# Editing a nanobody against a bacterial peroxidase

The target is a bacterial peroxidase, or possibly one domain of it: MLKDAASAPLAAPELALIRYSQDLTRDPAGSSGTRVEALRASGFDDAAILAATEITAYFNFVNRIAHGLGVELEGDPS

The starting nanobody, numbered sequentially along its chain, is: QVQLVESGGGLVQPGGSLRLSCAASGFTLSRYLASWVRQAPGEGFEWVSSIFGGGITLDGDSAKGRFTTSRDDAKNTLYLQMSNLQPEDTGVYYCATRNLSSDTPEYDSWGQGTQVTVSS

Folding the sequences together gives this model.
């Protein structure tokens, strides 16, 4: 149960990473230059951008396997 | 199955140091955004720091210059090394994680918290 956690705000740098990841997930063919520059403008260097991209790709890969085979994801609380 | 367990809190004098640990099980910590978040008595939550990828850290104002966030992938454990602690650092410290690609605006998992008390 997330009673206390439900009110915790995500910080601005965390939100920037999340927006990048969600955009890449929802529209992978979209303007990569634009999403990369937005993350860089938030203070992230190339190593951090690559790491965010790798983590995003990992979960997209796992999600496609799970949806394709009808299995549940690791760590899904529901 | 998925668990985060914080430890290492306690009572320290101003200027003291503590090392907090967050042991993760049921998932691979390095695949997630992992954060330290604290709540002082009667206050809302304050983001302390985050770590992701191969060890890229993000520090909040309270952490800069005093706290160091690290992760031991072999032990699947997150750490917060705190130094020069002051009474305003008193609170419950939580580790929290989230999948960067999740649809929700919140962390996916939280630990139970560990109490840090800095008493003059």
């Amino acid at each position: 149960m997330l009673k206390d956690a439900a009110s915790a705000p995500l910080a601005a740098p965390e939100l920037a990473l999340i927006r990048y990841s969600q955009d890449l997930t929802r529209d992978p063919a979209g303007s990569s230059g634009t999403r990369v520059e937005a993350l860089r403008a938030s203070g992230f260097d190339d190593a951090a951008i690559l790491a965010a991209t790798e983590i995003t790709a990992y979960f997209n890969f796992v999600n496609r396997i799970a949806h394709g085979l009808g299995v549940e994801l690791e760590g899904d609380p529901s | 199955q998925v668990q985060l367990v914080e430890s290492g809190g306690g009572l320290v004098q101003p200027g003291g140091s503590l090392r907090l640990s967050c042991a993760a099980s049921g998932f691979t910590l390095s695949r997630y955004l992992a954060s330290w978040v604290r709540q002082a008595p009667g206050e809302g939550f304050e983001w302390v720091s985050s770590i992701f990828g191969g060890g890229i850290t993000l520090d909040g104002d309270s952490a800069k210059g005093r706290f160091t966030t690290s992760r031991d992938d072999a032990k699947n454990t997150l750490y917060l090394q705190m130094s020069n602690l002051q009474p305003e650092d008193t609170g419950v410290y939580y580790c929290a994680t989230r999948n960067l690609s999740s649809d929700t605006p919140e962390y996916d998992s939280w630990g139970q918290g560990t109490q840090v008390t800095v008493s003059s």

All structures and effects on binding are computed predictions, not measurements.

## The binder loops and the target helices

Round 1 makes the binder edits G53→L, I56→M and S101→D. In CDR2, G53 grazes target A51 and I55, and I56 rests on target A47 and A48; in CDR3, S101 hydrogen-bonds to target S21. The mutant's predicted binding is greatly diminished, so the starting design remains the reference, the best so far. No reliable pose emerges to show which edit is responsible.

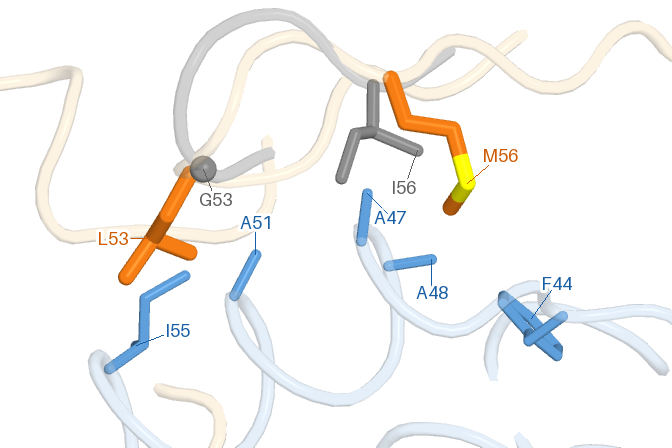
I56→M and G53→L overlaid on the reference pose near target A47, A48 and I55, with old side chains gray, new ones orange and target residues blue. The close-ups each come from a single predicted structure, whose polar contacts are dashed; the text goes by what most predictions agree on, which may be fewer bonds.

Round 2 tries L33→R, N99→M and L100→H. L33 in CDR1 touches target E14, N99 touches target F59, and L100 lies against target I55 while its backbone bonds to S21. In silico, these edits should lower affinity sharply. The complex is uncertain, but replacing leucines with polar groups may cost hydrophobic contact.

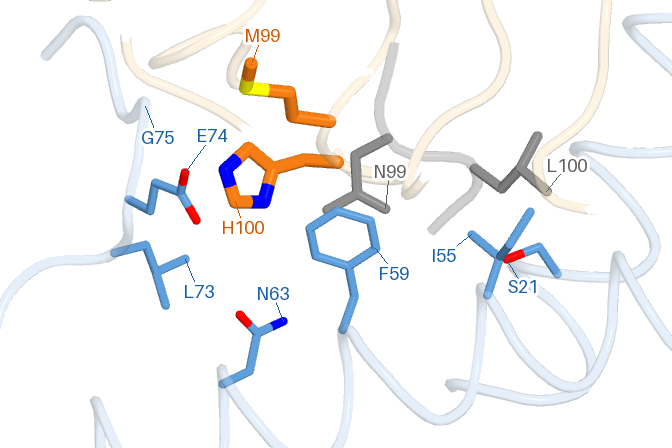
L100→H and N99→M overlaid on the reference pose near target S21, I55 and F59.

Round 3 combines Y32→M, S50→H and F52→I. Y32 leans on target F59, S50 hydrogen-bonds to target E14, and F52 fills a hydrophobic target patch of L17, F44, A48, A51, A52 and I55. Following these edits, the target is expected to be bound far worse than by the reference. Without a dependable pose, crowding of E14 by histidine is only one possible cause.

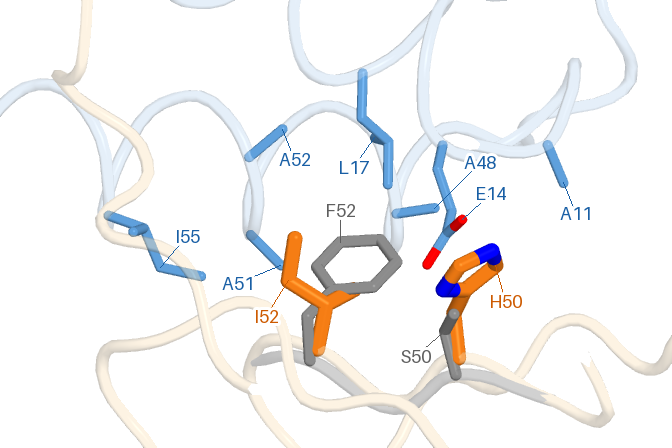
F52→I and S50→H overlaid on the reference pose near target E14, L17 and I55.

Round 4 introduces L33→T, S35→T and E106→R. L33 touches target E14, S35 hydrogen-bonds to it, and E106 in CDR3 brushes target L10. Carrying these edits, the nanobody is probably a much weaker binder. Its placement is unresolved; threonine keeps a hydroxyl at 35, but its methyl might disturb the geometry.

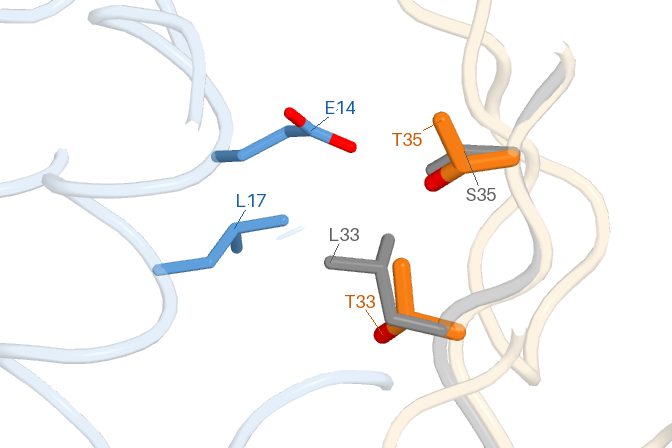
L33→T and S35→T overlaid on the reference pose near target E14 and L17.

Round 5 makes F52→L, R98→H and L100→F. F52 covers the hydrophobic patch, R98 touches target I18, and L100 meets target I55 and S21. The predicted binding verdict is steady, and the reference stays. L52 retains only target A51, while H98 reaches target L10 and I18, and F100 spreads over target L17, I18, I55 and F59. S101 loses its bonds to target S21. New packing from CDR3 may offset the losses.

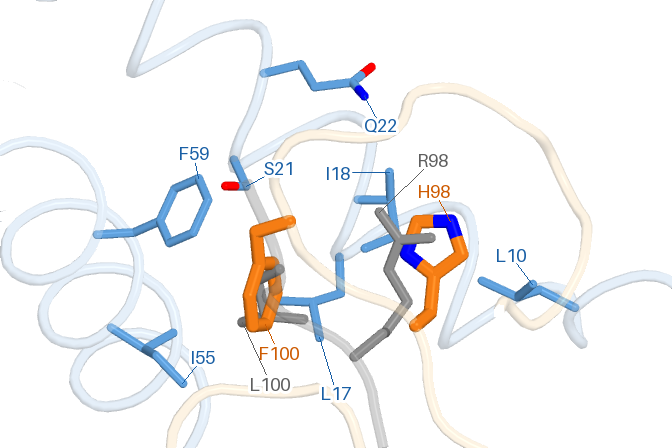
L100→F and R98→H near target L10, L17, I18, I55 and F59.

## Around target E14 and F44

Round 6 makes only S35→Q, replacing a hydrogen-bond partner of target E14. The mutant's modelled binding is diminished, with no trustworthy pose. Glutamine can also donate hydrogen bonds, so its greater length is the likely problem.

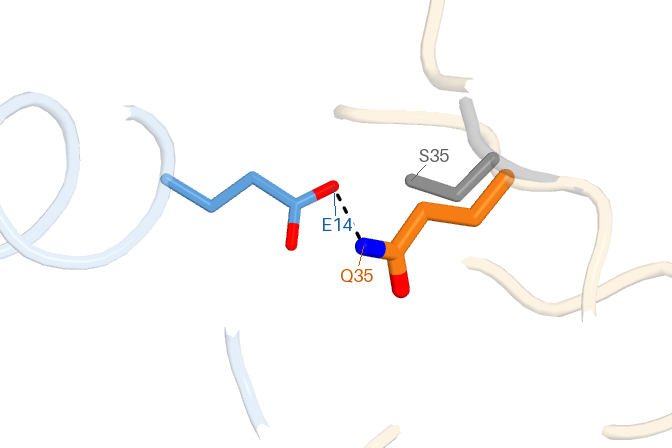
S35→Q beside target E14.

Round 7 tests L58→G, at a CDR2 leucine resting on target F44. In silico, it should lower affinity greatly. No convincing complex forms. Glycine removes the hydrophobic side chain and loosens the backbone, and either effect could explain the loss.

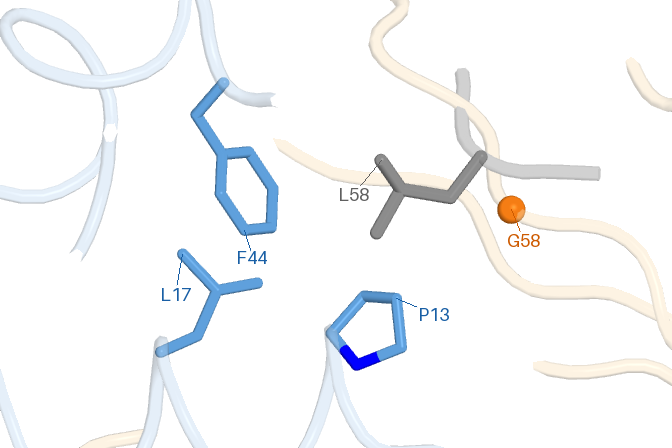
L58→G near target P13, L17 and F44.

Round 8 brings S35→H, F52→W and S102→T. S35 bonds to target E14, F52 sits in the hydrophobic patch, and the S102 backbone bonds to target Q22. After these edits, the target is predicted to be bound far worse. The pose is undetermined, though histidine may share glutamine's size problem at 35.

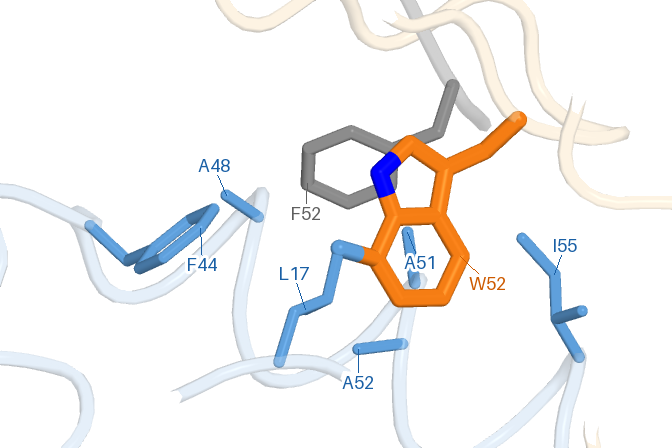
F52→W near target L17, F44, A51 and I55.

## CDR2 and the tip of CDR3

Round 9 combines G53→L, I56→M and L100→I. G53 skims target A51 and I55, I56 touches target A47 and A48, and L100 meets target I55 and S21. Carrying these edits, the nanobody is probably a stronger binder, and it becomes the reference.

The pose shifts. L53 lies on target F59, M56 on target L17, and I100 on target I18, with a backbone bond to Q22. Binder R31 trades target Y58 for L73, and binder F52 leaves target F44. The new hydrophobic fit plausibly helps, though no edit can be credited alone. Round 1 shares both CDR2 edits, suggesting that either S101→D is harmful or the pair needs L100→I.

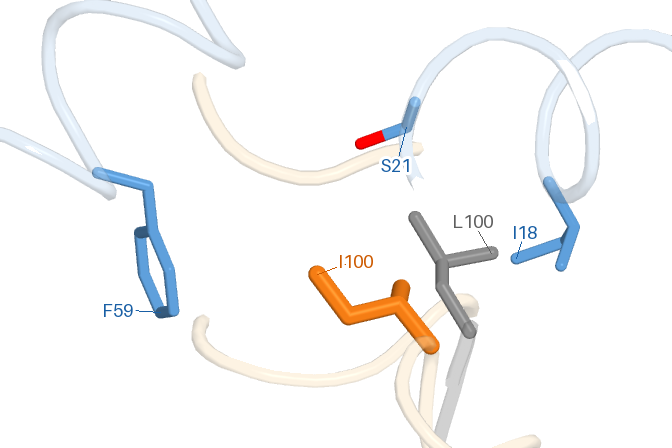
L100→I near target I18, S21 and F59, with the old binder overlaid on the new pose.

Round 10 makes L53→G, D103→T and T104→P. L53 touches target F59, D103 forms a salt bridge with target R26, and T104 has no consistent partner. The computed binding verdict is much worsened. No pose is secure, but the edits remove a hydrophobic side chain and a complementary charge, and proline may distort CDR3.

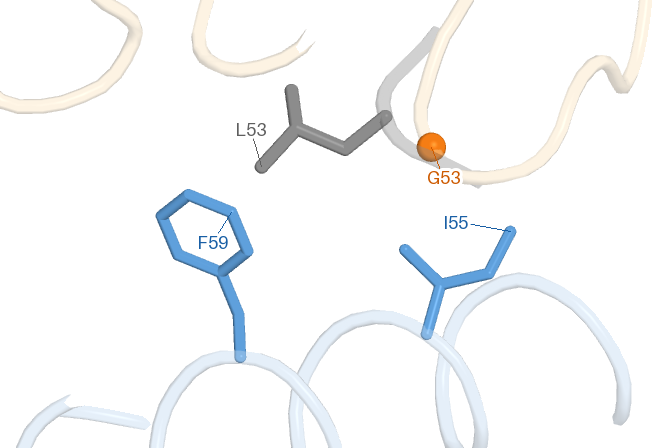
L53→G overlaid on the reference pose near target I55 and F59.

Round 11 tries F52→L, G54→L and S101→P. F52 now touches target L17 and I55, G54 grazes target I55, and the S101 backbone bonds to target R26. The mutant's predicted binding is severely diminished, and its placement unclear. Round 5 tolerates L52 in another setting, so added bulk at 54 or proline's constrained backbone may matter more.

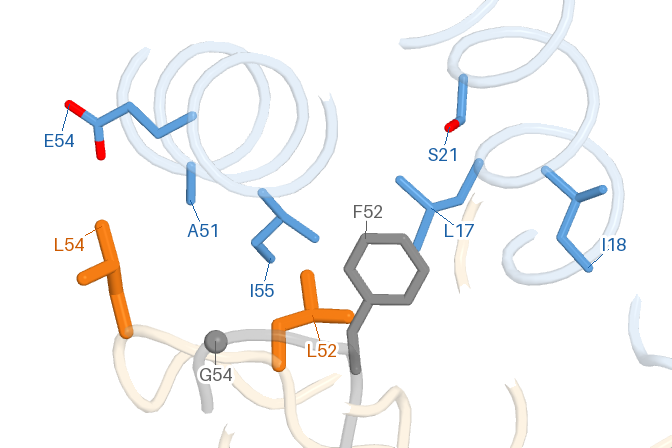
F52→L and G54→L near target L17, A51 and I55.

## The target's terminal segments

Round 12 makes E106→Y, where the glutamate now lies along target A6, S7 and A8. In silico, it should raise affinity, and this design becomes the reference. Y106 covers target S7, A8 and P9. Elsewhere, binder Y32 gains target G75, M56 gains target F44, and R98 gains target I18. An aromatic ring likely suits this uncharged stretch better than a carboxylate, which is costly to strip of water.

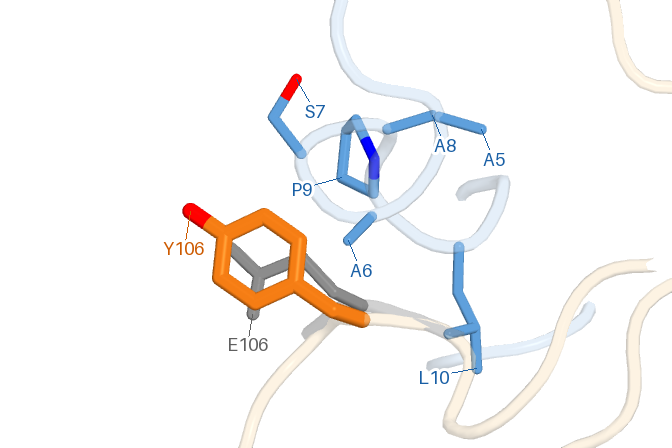
E106→Y alongside target A6, S7, A8 and P9.

Round 13 introduces R31→Q, S35→Y and S50→R. R31 in CDR1 touches target L73 and G75 and forms a salt bridge with D76; both serines bond to target E14. Following these edits, the target is expected to be bound far worse. No credible pose results. Losing the salt bridge could contribute, as could crowding E14, despite arginine's complementary charge.

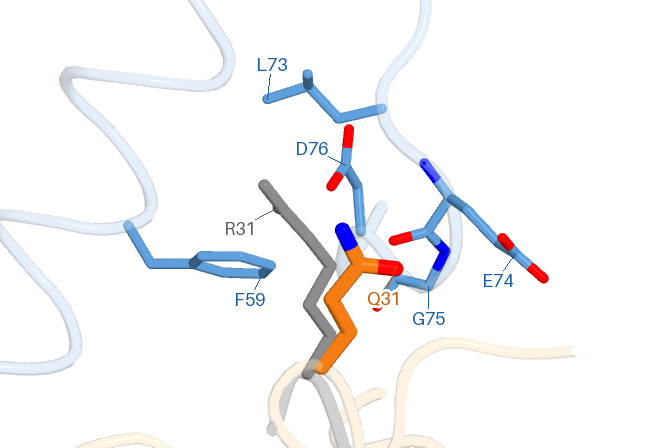
R31→Q overlaid on the reference pose near target L73, G75 and D76.

Round 14 combines F52→Y, L53→K and Y106→S. F52 touches target L17 and I55, L53 target F59, and Y106 target S7 through P9. With these edits, the nanobody is probably a far weaker binder. The complex is unresolved, but each edit puts a more polar group against a largely nonpolar surface.

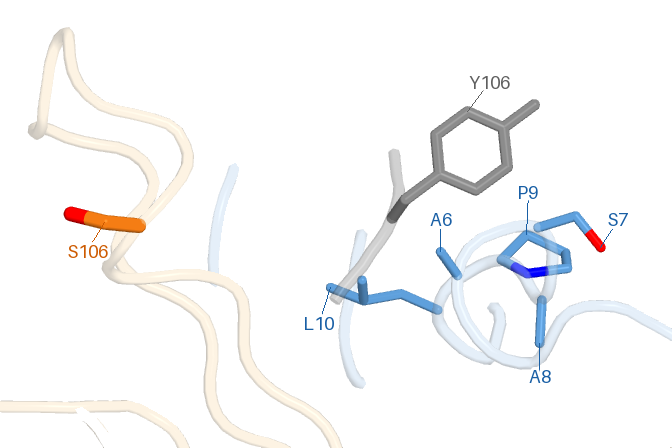
Y106→S overlaid on the reference pose near target S7, A8 and P9.

Round 15 makes T28→S, L53→V and D103→E. T28 in CDR1 brushes target E74, L53 touches target F59, and D103 bonds to target R19 through its backbone and pairs with R26. The predicted binding verdict is much worsened. S28 gains a backbone bond to target G75, V53 touches target I55 instead of F59, and E103 keeps both interactions. Binder Y32, R98 and S101 lose contacts. Valine's shorter reach may matter, but the contacts do not fully explain so large a drop.

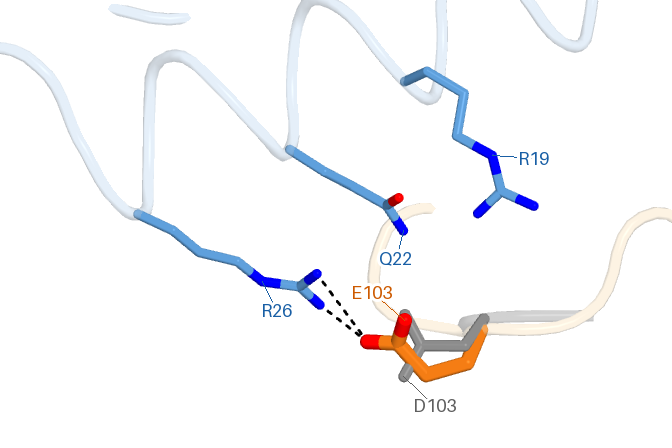
D103→E near target R19, Q22 and R26.

## The central contacts and their neighbors

Round 16 tries T28→R, L58→E and Y107→L. T28 grazes target E74, L58 touches target E14, L17 and F44, and Y107 lies on target L10 and hydrogen-bonds to E14. The mutant's modelled binding is greatly diminished, with no reliable pose. E58 would plausibly repel target E14, while L107 cannot supply tyrosine's hydrogen bond.

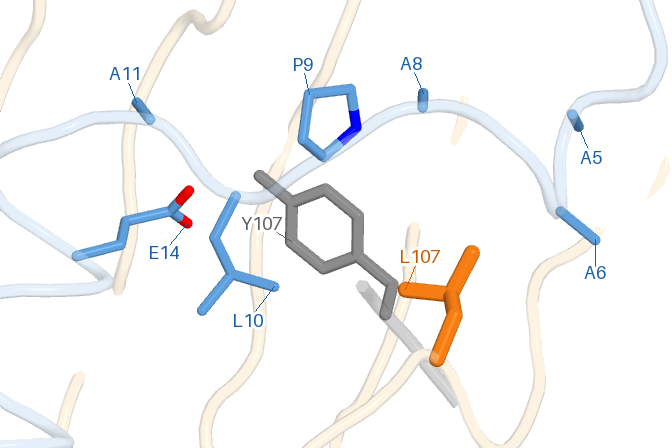
Y107→L overlaid on the reference pose near target L10 and E14.

Round 17 tests L53→I, at the leucine touching target F59. In silico, it should leave affinity about unchanged, and the reference stays. I53 keeps target F59 and adds I55. Similar size and hydrophobicity probably make the two interchangeable here.

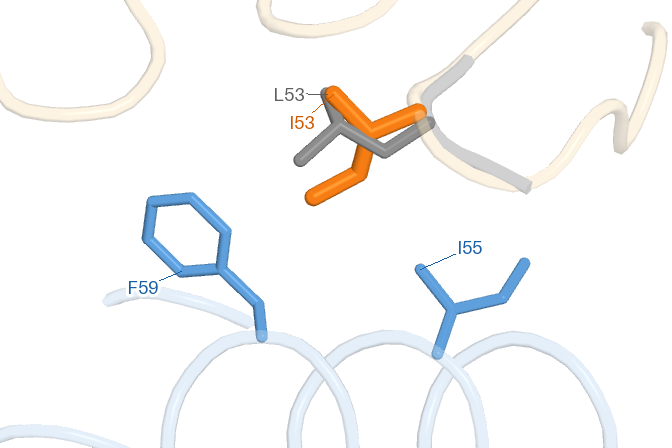
L53→I beside target I55 and F59.

Round 18 makes T104→D, where the threonine only skims target R19. Following this edit, the target is predicted to be bound about as well as by the reference, which is kept. D104 remains marginal to target R19, and binder Y32 and R98 lose their contacts with target G75 and I18, respectively. The new charge seems too peripheral to form a salt bridge.

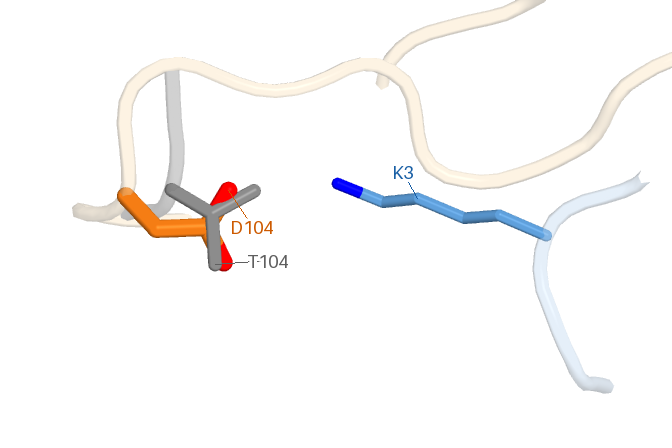
T104→D shown with target K3.

Round 19 combines R98→D, S101→R and Y106→E. R98 touches target L10 and I18, near the like charge of R19. S101 bonds to target R26 through its backbone and contacts P77 and S78, while Y106 covers target S7 through P9. Carrying these edits, the nanobody is probably a much weaker binder. No pose is dependable; undoing round 12 likely contributes and may mask any relief of repulsion at 98.

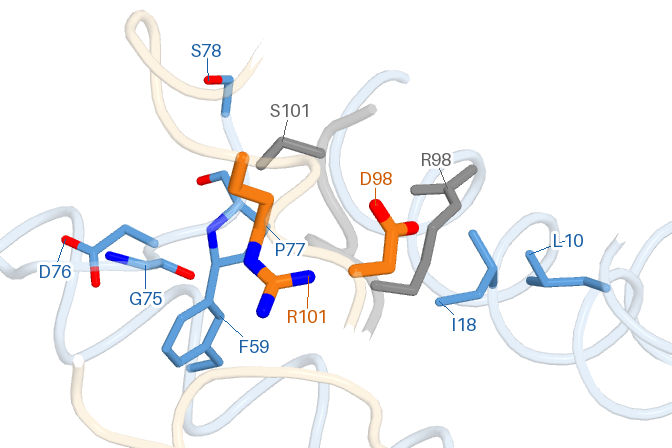
R98→D and S101→R overlaid on the reference pose near target L10, I18, P77 and S78.

## The whole interface

The best design comes from round 12 and carries G53→L, I56→M, L100→I and E106→Y: QVQLVESGGGLVQPGGSLRLSCAASGFTLSRYLASWVRQAPGEGFEWVSSIFLGGMTLDGDSAKGRFTTSRDDAKNTLYLQMSNLQPEDTGVYYCATRNISSDTPYYDSWGQGTQVTVSS

It is predicted to bind far better than the start, with moderate confidence in the modelled interface.

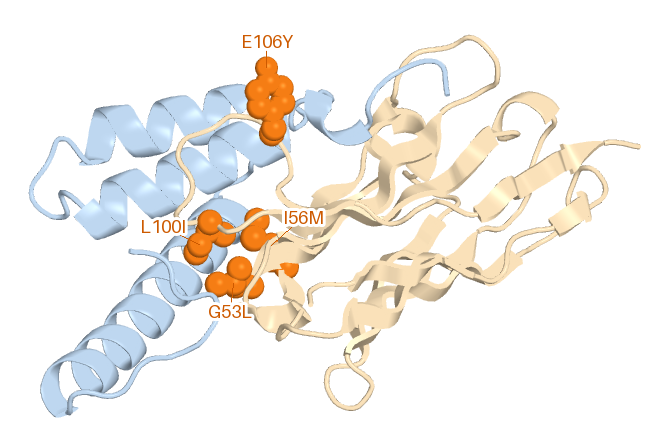
The final complex, with the target pale blue, the binder pale orange and side chains that differ from the start as orange spheres.

The predictions favor a binder that surrounds target E14 with hydrogen-bond partners: S35, S50, W47 and Y107. They favor hydrophobic side chains at binder 52, 56, 58 and 100 against target L17, I18, F44 and I55, leucine or isoleucine at 53 against target F59, and tyrosine at 106 along target S7 through P9. The favored design also pairs binder R31 with target D76 and binder D103 with target R26, though neither salt bridge is tested alone.

The clearest things to avoid are lengthening S35 to glutamine and stripping the side chain from L58. Combined edits also suggest caution about bulk at 50, charges on the hydrophobic patch and prolines at the tip of CDR3.